Tuning a minibinder against ribosomal protein uL23

The target is large ribosomal subunit protein uL23 from an unclassified Candidatus Micrarchaeota.

Target sequence: MIFMRYIINPLTTEKAVSAIERENMLTFIVRGDATKEQVKREVEAEYKEKVDKVTVLITTHNRKKAMVKFQRENAAPDLAARLKVI

Starting binder: SLEELLSGYSEEAVEEAKKILEKYENGEIDIDEVEDELEDFAMKNDTLQKIYQLVIIYVAGKGNEEYIASAKTFLINDLGIDEEEVDEFLAQ

Predicted starting complex, target first:
Amino acid sequence: MIFMRYIINPLTTEKAVSAIERENMLTFIVRGDATKEQVKREVEAEYKEKVDKVTVLITTHNRKKAMVKFQRENAAPDLAARLKVI
Amino acid sequence: SLEELLSGYSEEAVEEAKKILEKYENGEIDIDEVEDELEDFAMKNDTLQKIYQLVIIYVAGKGNEEYIASAKTFLINDLGIDEEEVDEFLAQ
């Protein structure tokens, strides 16, 4: 079992899944105290892919969502297949 | 007001957010649809992210103390907005 301090779970909504190929992006629910840099470091350490950008938002339901765009083209689709998000 | 808080941003940057908020206020879209539409713009740059987040908090924060507390922390710590400006925004 892998312990992740900040990342709680990937989102599998239609919008999040469509962004995987369209934007080379995975979307996660993260802890409220997670920062962009903490999410970036944790994603890079766990998945071994360099992150280009992390965008964090507070949703209308009071959850912190982190949208993670990767540097390597097609990194997000490759990871999604391994994580069984798709 | 939301107009006052957004006055520091270019009119071009705020125009799309205003259109989406207008649809919500007219009942054309619900709160989840507001979030979906604004999210695409938030990913384009940090300025749009701030605008998007302020609109979401404006819409979702009414009457919700727990949400407002979370939103304040987020605006200050994650988006780097000055605490005084955040307090003025949330007091509306």

The structures and effects described here are computed predictions, plausible but unconfirmed by experiment.

With Y67D and F74I, the first trial, the binder's predicted hold on the target loosens. Y67 hydrogen bonds to the backbone of target T59 and lies against T59, T60 and N62, whereas aspartate reaches only N62. Isoleucine at 74 gives up the phenylalanine's contact with target V56. Shrinking either ring could be the cost, and the starting design stays.

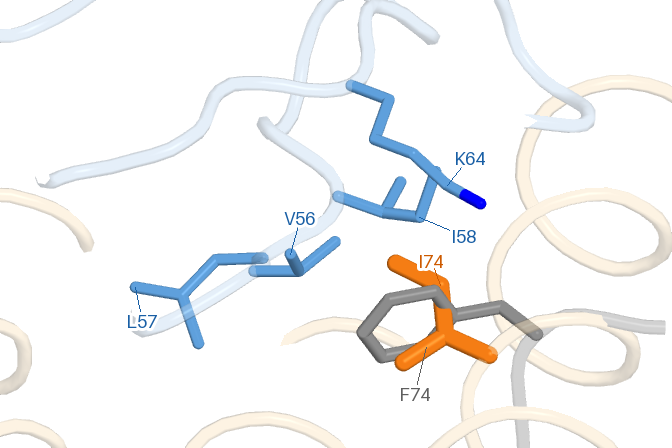
F74I beside target V56, L57, I58 and K64, with the old side chain in gray, the new one in orange and target residues in blue. Dashes in these pictures mark polar contacts in a single prediction; the description keeps to bonds found in a majority of the models.

For the E35D, Q49E and I56Q variant, we'd expect binding to be far weaker than the starting design's. It has no reliable bound structure, so only the old contacts offer clues. E35 hydrogen bonds to target T60, I56 rests on that same threonine, and Q49 bonds to the backbone of target V56. A shorter acid at 35 and a polar group at 56 may undermine the fit around T60.

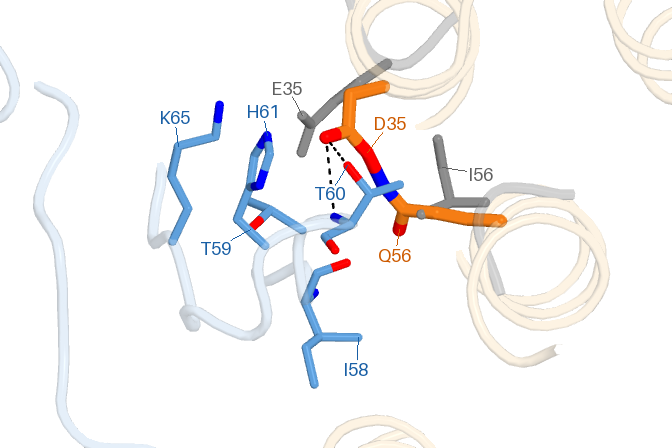
E35D and I56Q near target I58, T59, T60, H61 and K65.

If D36S, D46A and F74I are tested together, they should come out behind the starting design. Serine at 36 keeps a backbone hydrogen bond to target K15 but stops packing against it. Alanine at 46 removes a salt bridge to target K36, and I74 touches only target I58. Each mutation thins the interface, so the blame may be shared.

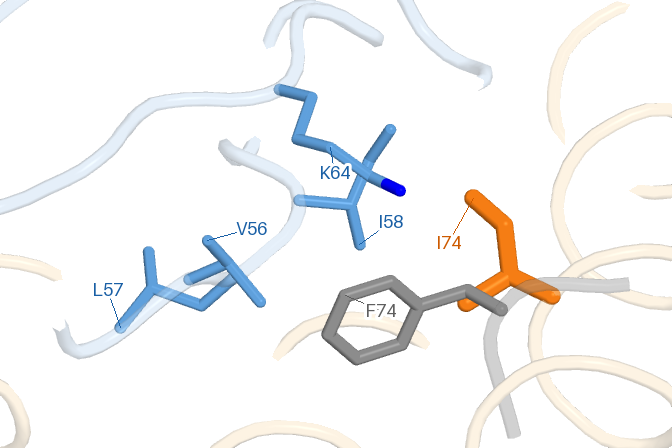
F74I alongside target V56, L57, I58 and K64.

All told, the I31M, D32R and I56L variant is predicted to bind more weakly. Both hydrophobic replacements still meet target T60, but arginine at 32 loses the aspartate's hydrogen bond to target H61 and finds no lasting partner. That loss may matter, though so could the altered shapes around T60.

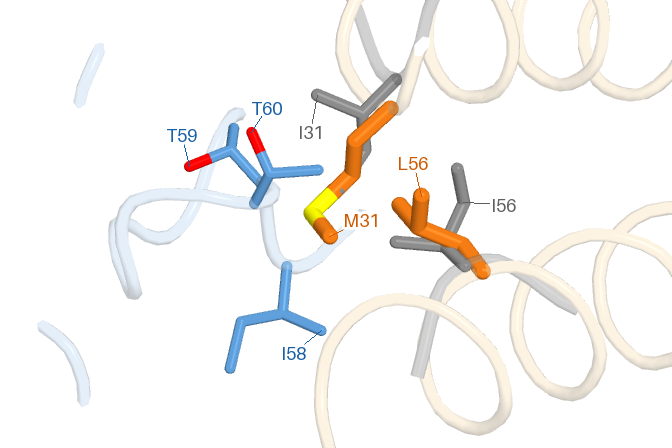
I56L and I31M around target I58, T59 and T60.

With Q53G, E66K and D78N, the modelled grip slackens. Q53 lies against target L57 and I58 and hydrogen bonds to the I58 backbone, and glycine has no side chain to do either job. At 78, a salt bridge to target K64 becomes a neutral side chain's hydrogen bond. E66 only grazes target N62, so its replacement probably matters less.

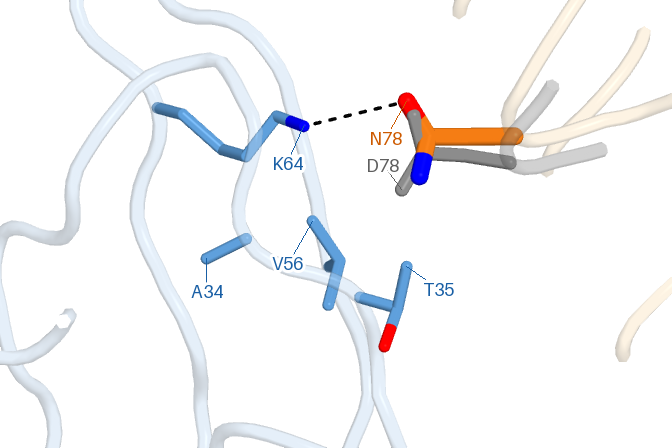
D78N with target A34, T35, V56 and K64.

For G8Q with Q53N, we'd expect binding on par with the starting design's. Position 8 sits in a loop with no stable target contact. Asparagine at 53 keeps glutamine's amide on a shorter arm, and bonds to the backbone of target V56 as well as I58. The extra bond brings no clear benefit in this pairing, and neither mutation is kept.

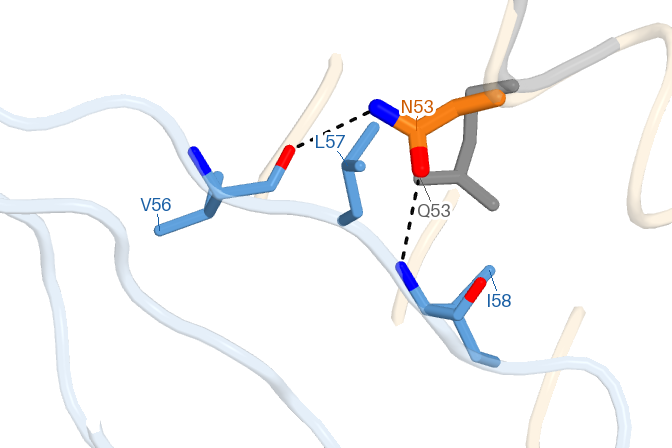
Q53N next to target V56, L57 and I58.

A test of E35M with D78L should put them far behind the starting design. Hydrophobic side chains cannot reproduce the hydrogen bonds from E35 to target T60 or the salt bridge from D78 to target K64. That is a plausible cause, but the variant's placement is too uncertain to read new contacts.

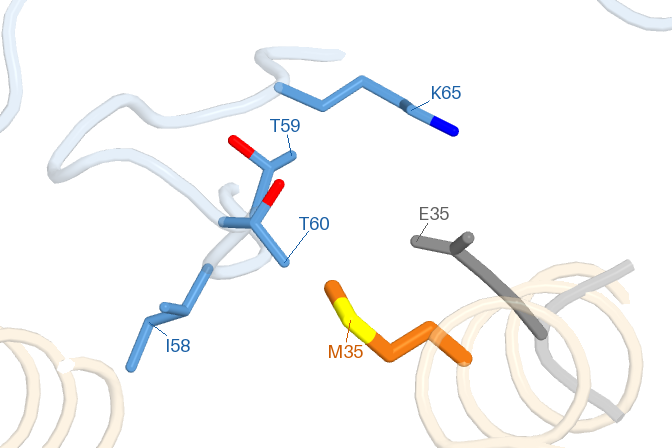
E35M near target I58, T59, T60 and K65.

Overall, the Q49E, Q53N and F74N variant is computed to bind more strongly. Glutamate at 49 retains the bond to the target's V56 backbone, leans on T55 and adds a salt bridge to K36. N53 bonds to the backbone of target V56 and I58, and binder Y52 joins it at I58. Exposed backbone on a strand is a natural partner for such polar groups.

N74 trades the phenylalanine's packing along that strand for contact with target G32 and a backbone hydrogen bond with K64, while binder D78 loses its salt bridge to K64. Since Q53N brings no clear gain beside G8Q, the benefit probably involves the other mutations or the combination. All three carry forward as the best design so far.

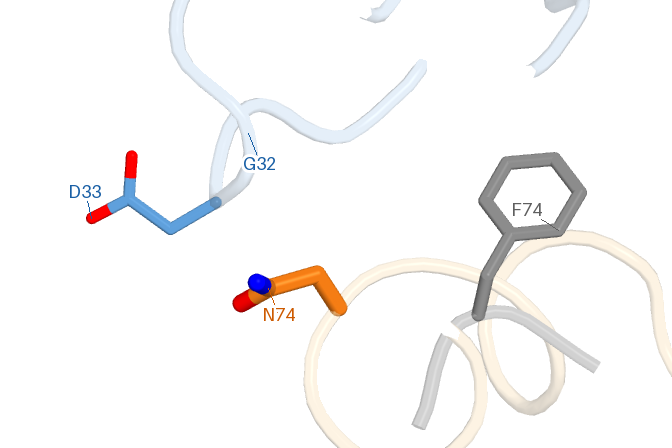
F74N by target G32 and D33, with the old binder overlaid on the new pose.

With I31L, L48A and N53Q, the predicted hold loosens relative to that new design. L31 still touches target T60, and position 48 has no regular target partner either way. Restoring glutamine at 53 loses the bond to the target's V56 backbone, and binder Y52 lets go of the I58 backbone. Asparagine seems the better length here, though the trial doesn't isolate it.

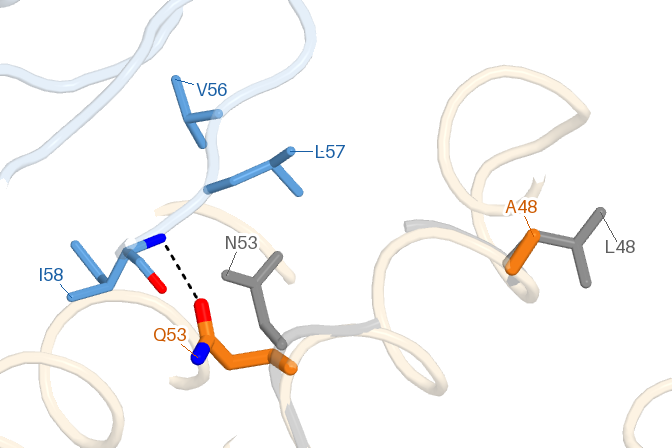
N53Q and L48A with target V56, L57 and I58.

For the N53M, Y67Q and D78S variant, we'd expect much weaker binding than the best design so far offers. The replaced residues all hydrogen bond to target backbone: N53 at V56 and I58, Y67 at T59, and D78 now at K36. Disturbing these anchors together may explain why no dependable bound arrangement emerges.

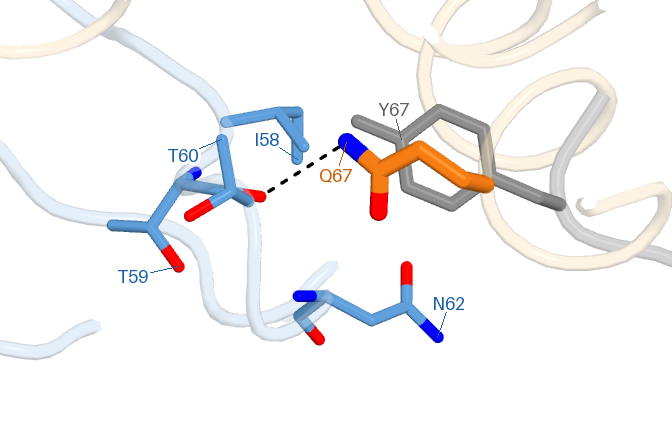
Y67Q beside target I58, T59, T60 and N62.

If L54I and A60V are tested, they should trail the best design so far. Position 54 makes no consistent target contact. Valine at 60 touches target T60 as alanine does, but binder I56 loses touch with that threonine, and D36 loses a salt bridge to target K15. The branched valine may crowd a spot that suits a small residue.

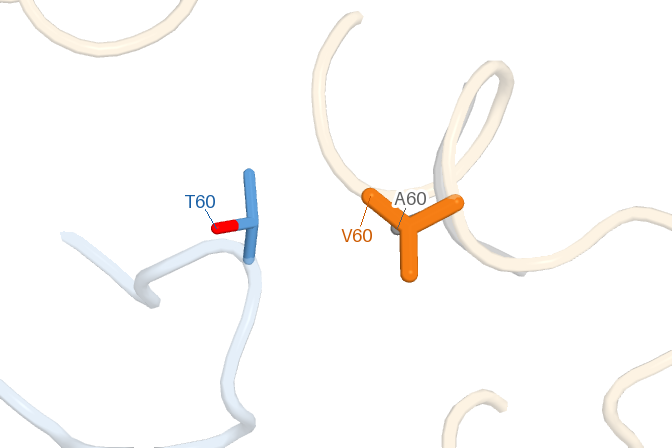
A60V next to target T60.

Taken together, E39D, D40S and E49Q weaken predicted binding by a wide margin. D39 keeps the salt bridge to target K65 but no longer reaches L57 and M67. Serine at 40 drops a salt bridge to target K15, as does the unchanged D36, and glutamine at 49 drops the one to K36. The target's lysines appear to reward well-placed acids.

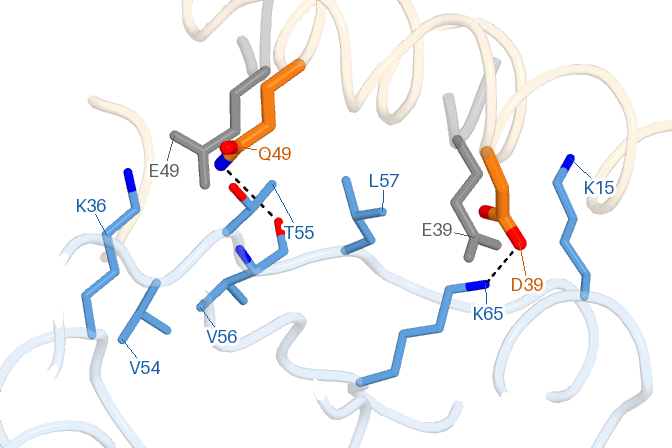
E49Q and E39D among target K15, K36, T55, V56, L57 and K65.

With E11P and K23R, the binder is expected to hold less tightly. Neither the loop position 11 nor position 23 in the second helix engages the target, before or after. The contacts don't explain this result.

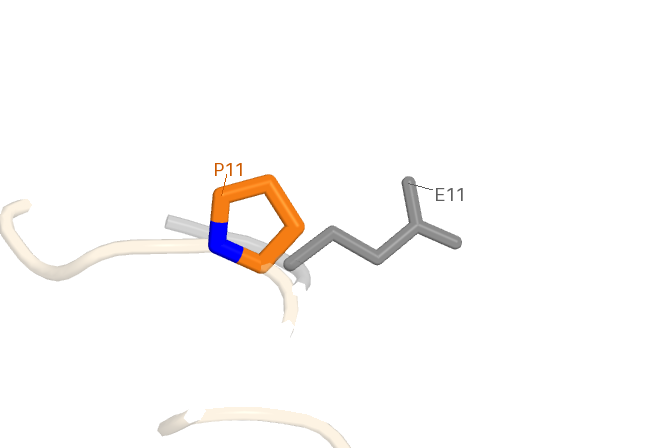
E11P, with no target residue close enough to show.

For the F41L and E84A variant, we'd expect stronger binding than that of the best design so far. These positions, in the third and sixth helices, make no persistent target contact in either form. Elsewhere, binder E39 gains contact with target K15, while E35 and S70 lose hydrogen bonds to the side chains of target T60 and N62. An indirect effect on helix packing is possible, but the contacts give no clear reason. Both mutations carry forward.

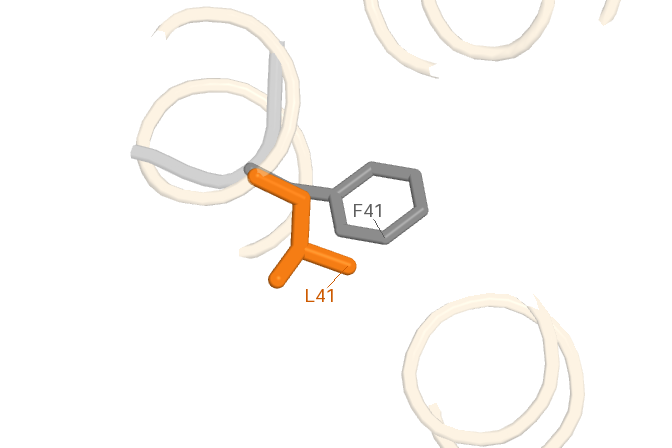
F41L, with no target residue near enough to draw.

Tested together, G8Q and E66D should fall behind this updated design. Neither position has a settled target partner, before or after. Binder N74 loses contact with target D33, while E35 and S70 regain their hydrogen bonds. The cause is unclear, and restored bonds evidently don't guarantee a better prediction.

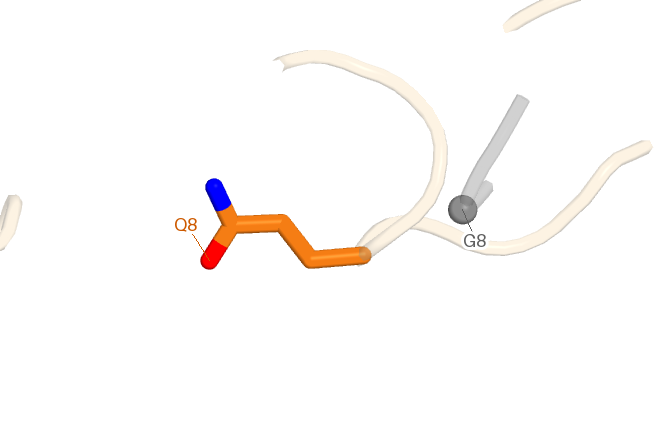
G8Q, with the old binder overlaid on the new pose and no target residue nearby.

All told, the I31L and E85A variant is predicted to bind far more weakly than the best design so far. Leucine presses on target T60, which I31 only brushes, and position 85 stays out of the interface. Meanwhile, binder N74 loses its contacts with target G32, D33 and K64. The binder may shift and pull that anchor away, though either mutation could be responsible.

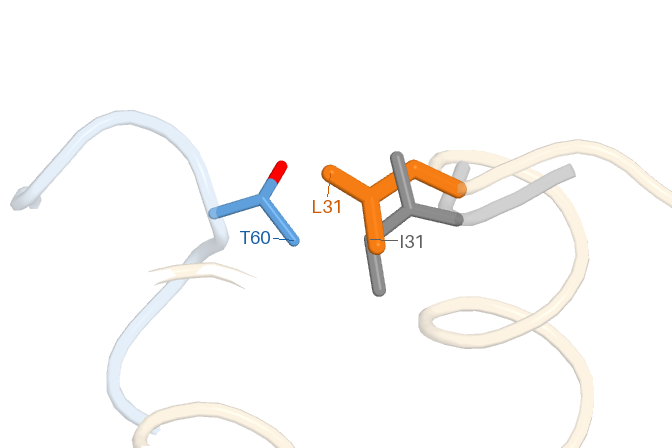
I31L beside target T60.

The best design overall carries F41L, Q49E, Q53N, F74N and E84A. It is predicted to bind far better than the starting design, with a confidently modelled interface.

Final binder: SLEELLSGYSEEAVEEAKKILEKYENGEIDIDEVEDELEDLAMKNDTLEKIYNLVIIYVAGKGNEEYIASAKTNLINDLGIDEAEVDEFLAQ

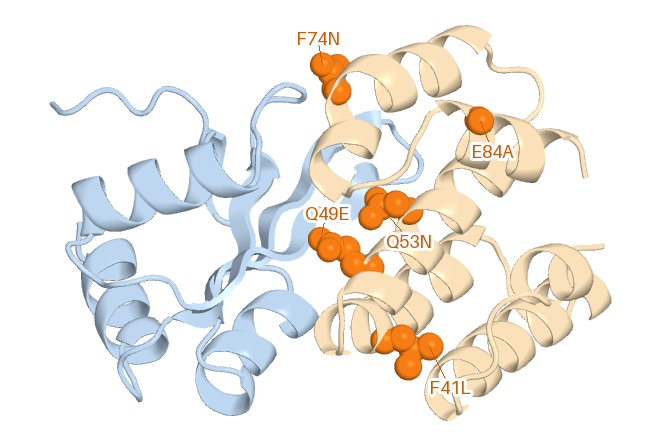
The final complex, with the target in pale blue, the binder in pale orange and side chains that differ from the start as orange spheres.

The predictions favor a binder that hydrogen bonds to the target's backbone from V56 to T60, using glutamates at 35 and 49, asparagine at 53 and tyrosines at 52 and 67. They also favor acids facing the target's lysines: D36 and D40 at K15, E39 at K65, D46 at K53 and E49 at K36. Hydrophobic support comes from binder M43 on target M25 and M67, I56 and L75 on target I58, and a small A60 on target T60. The polar N74 and D78 cover the target's stretch from G32 to K36.

Because the mutations come in groups, the warnings are tentative. The predictions disfavor variants that shorten or neutralize the interface acids, remove the amide at 53 or the ring at 67, put isoleucine at 74, or reshape positions 31, 56 and 60 around target T60.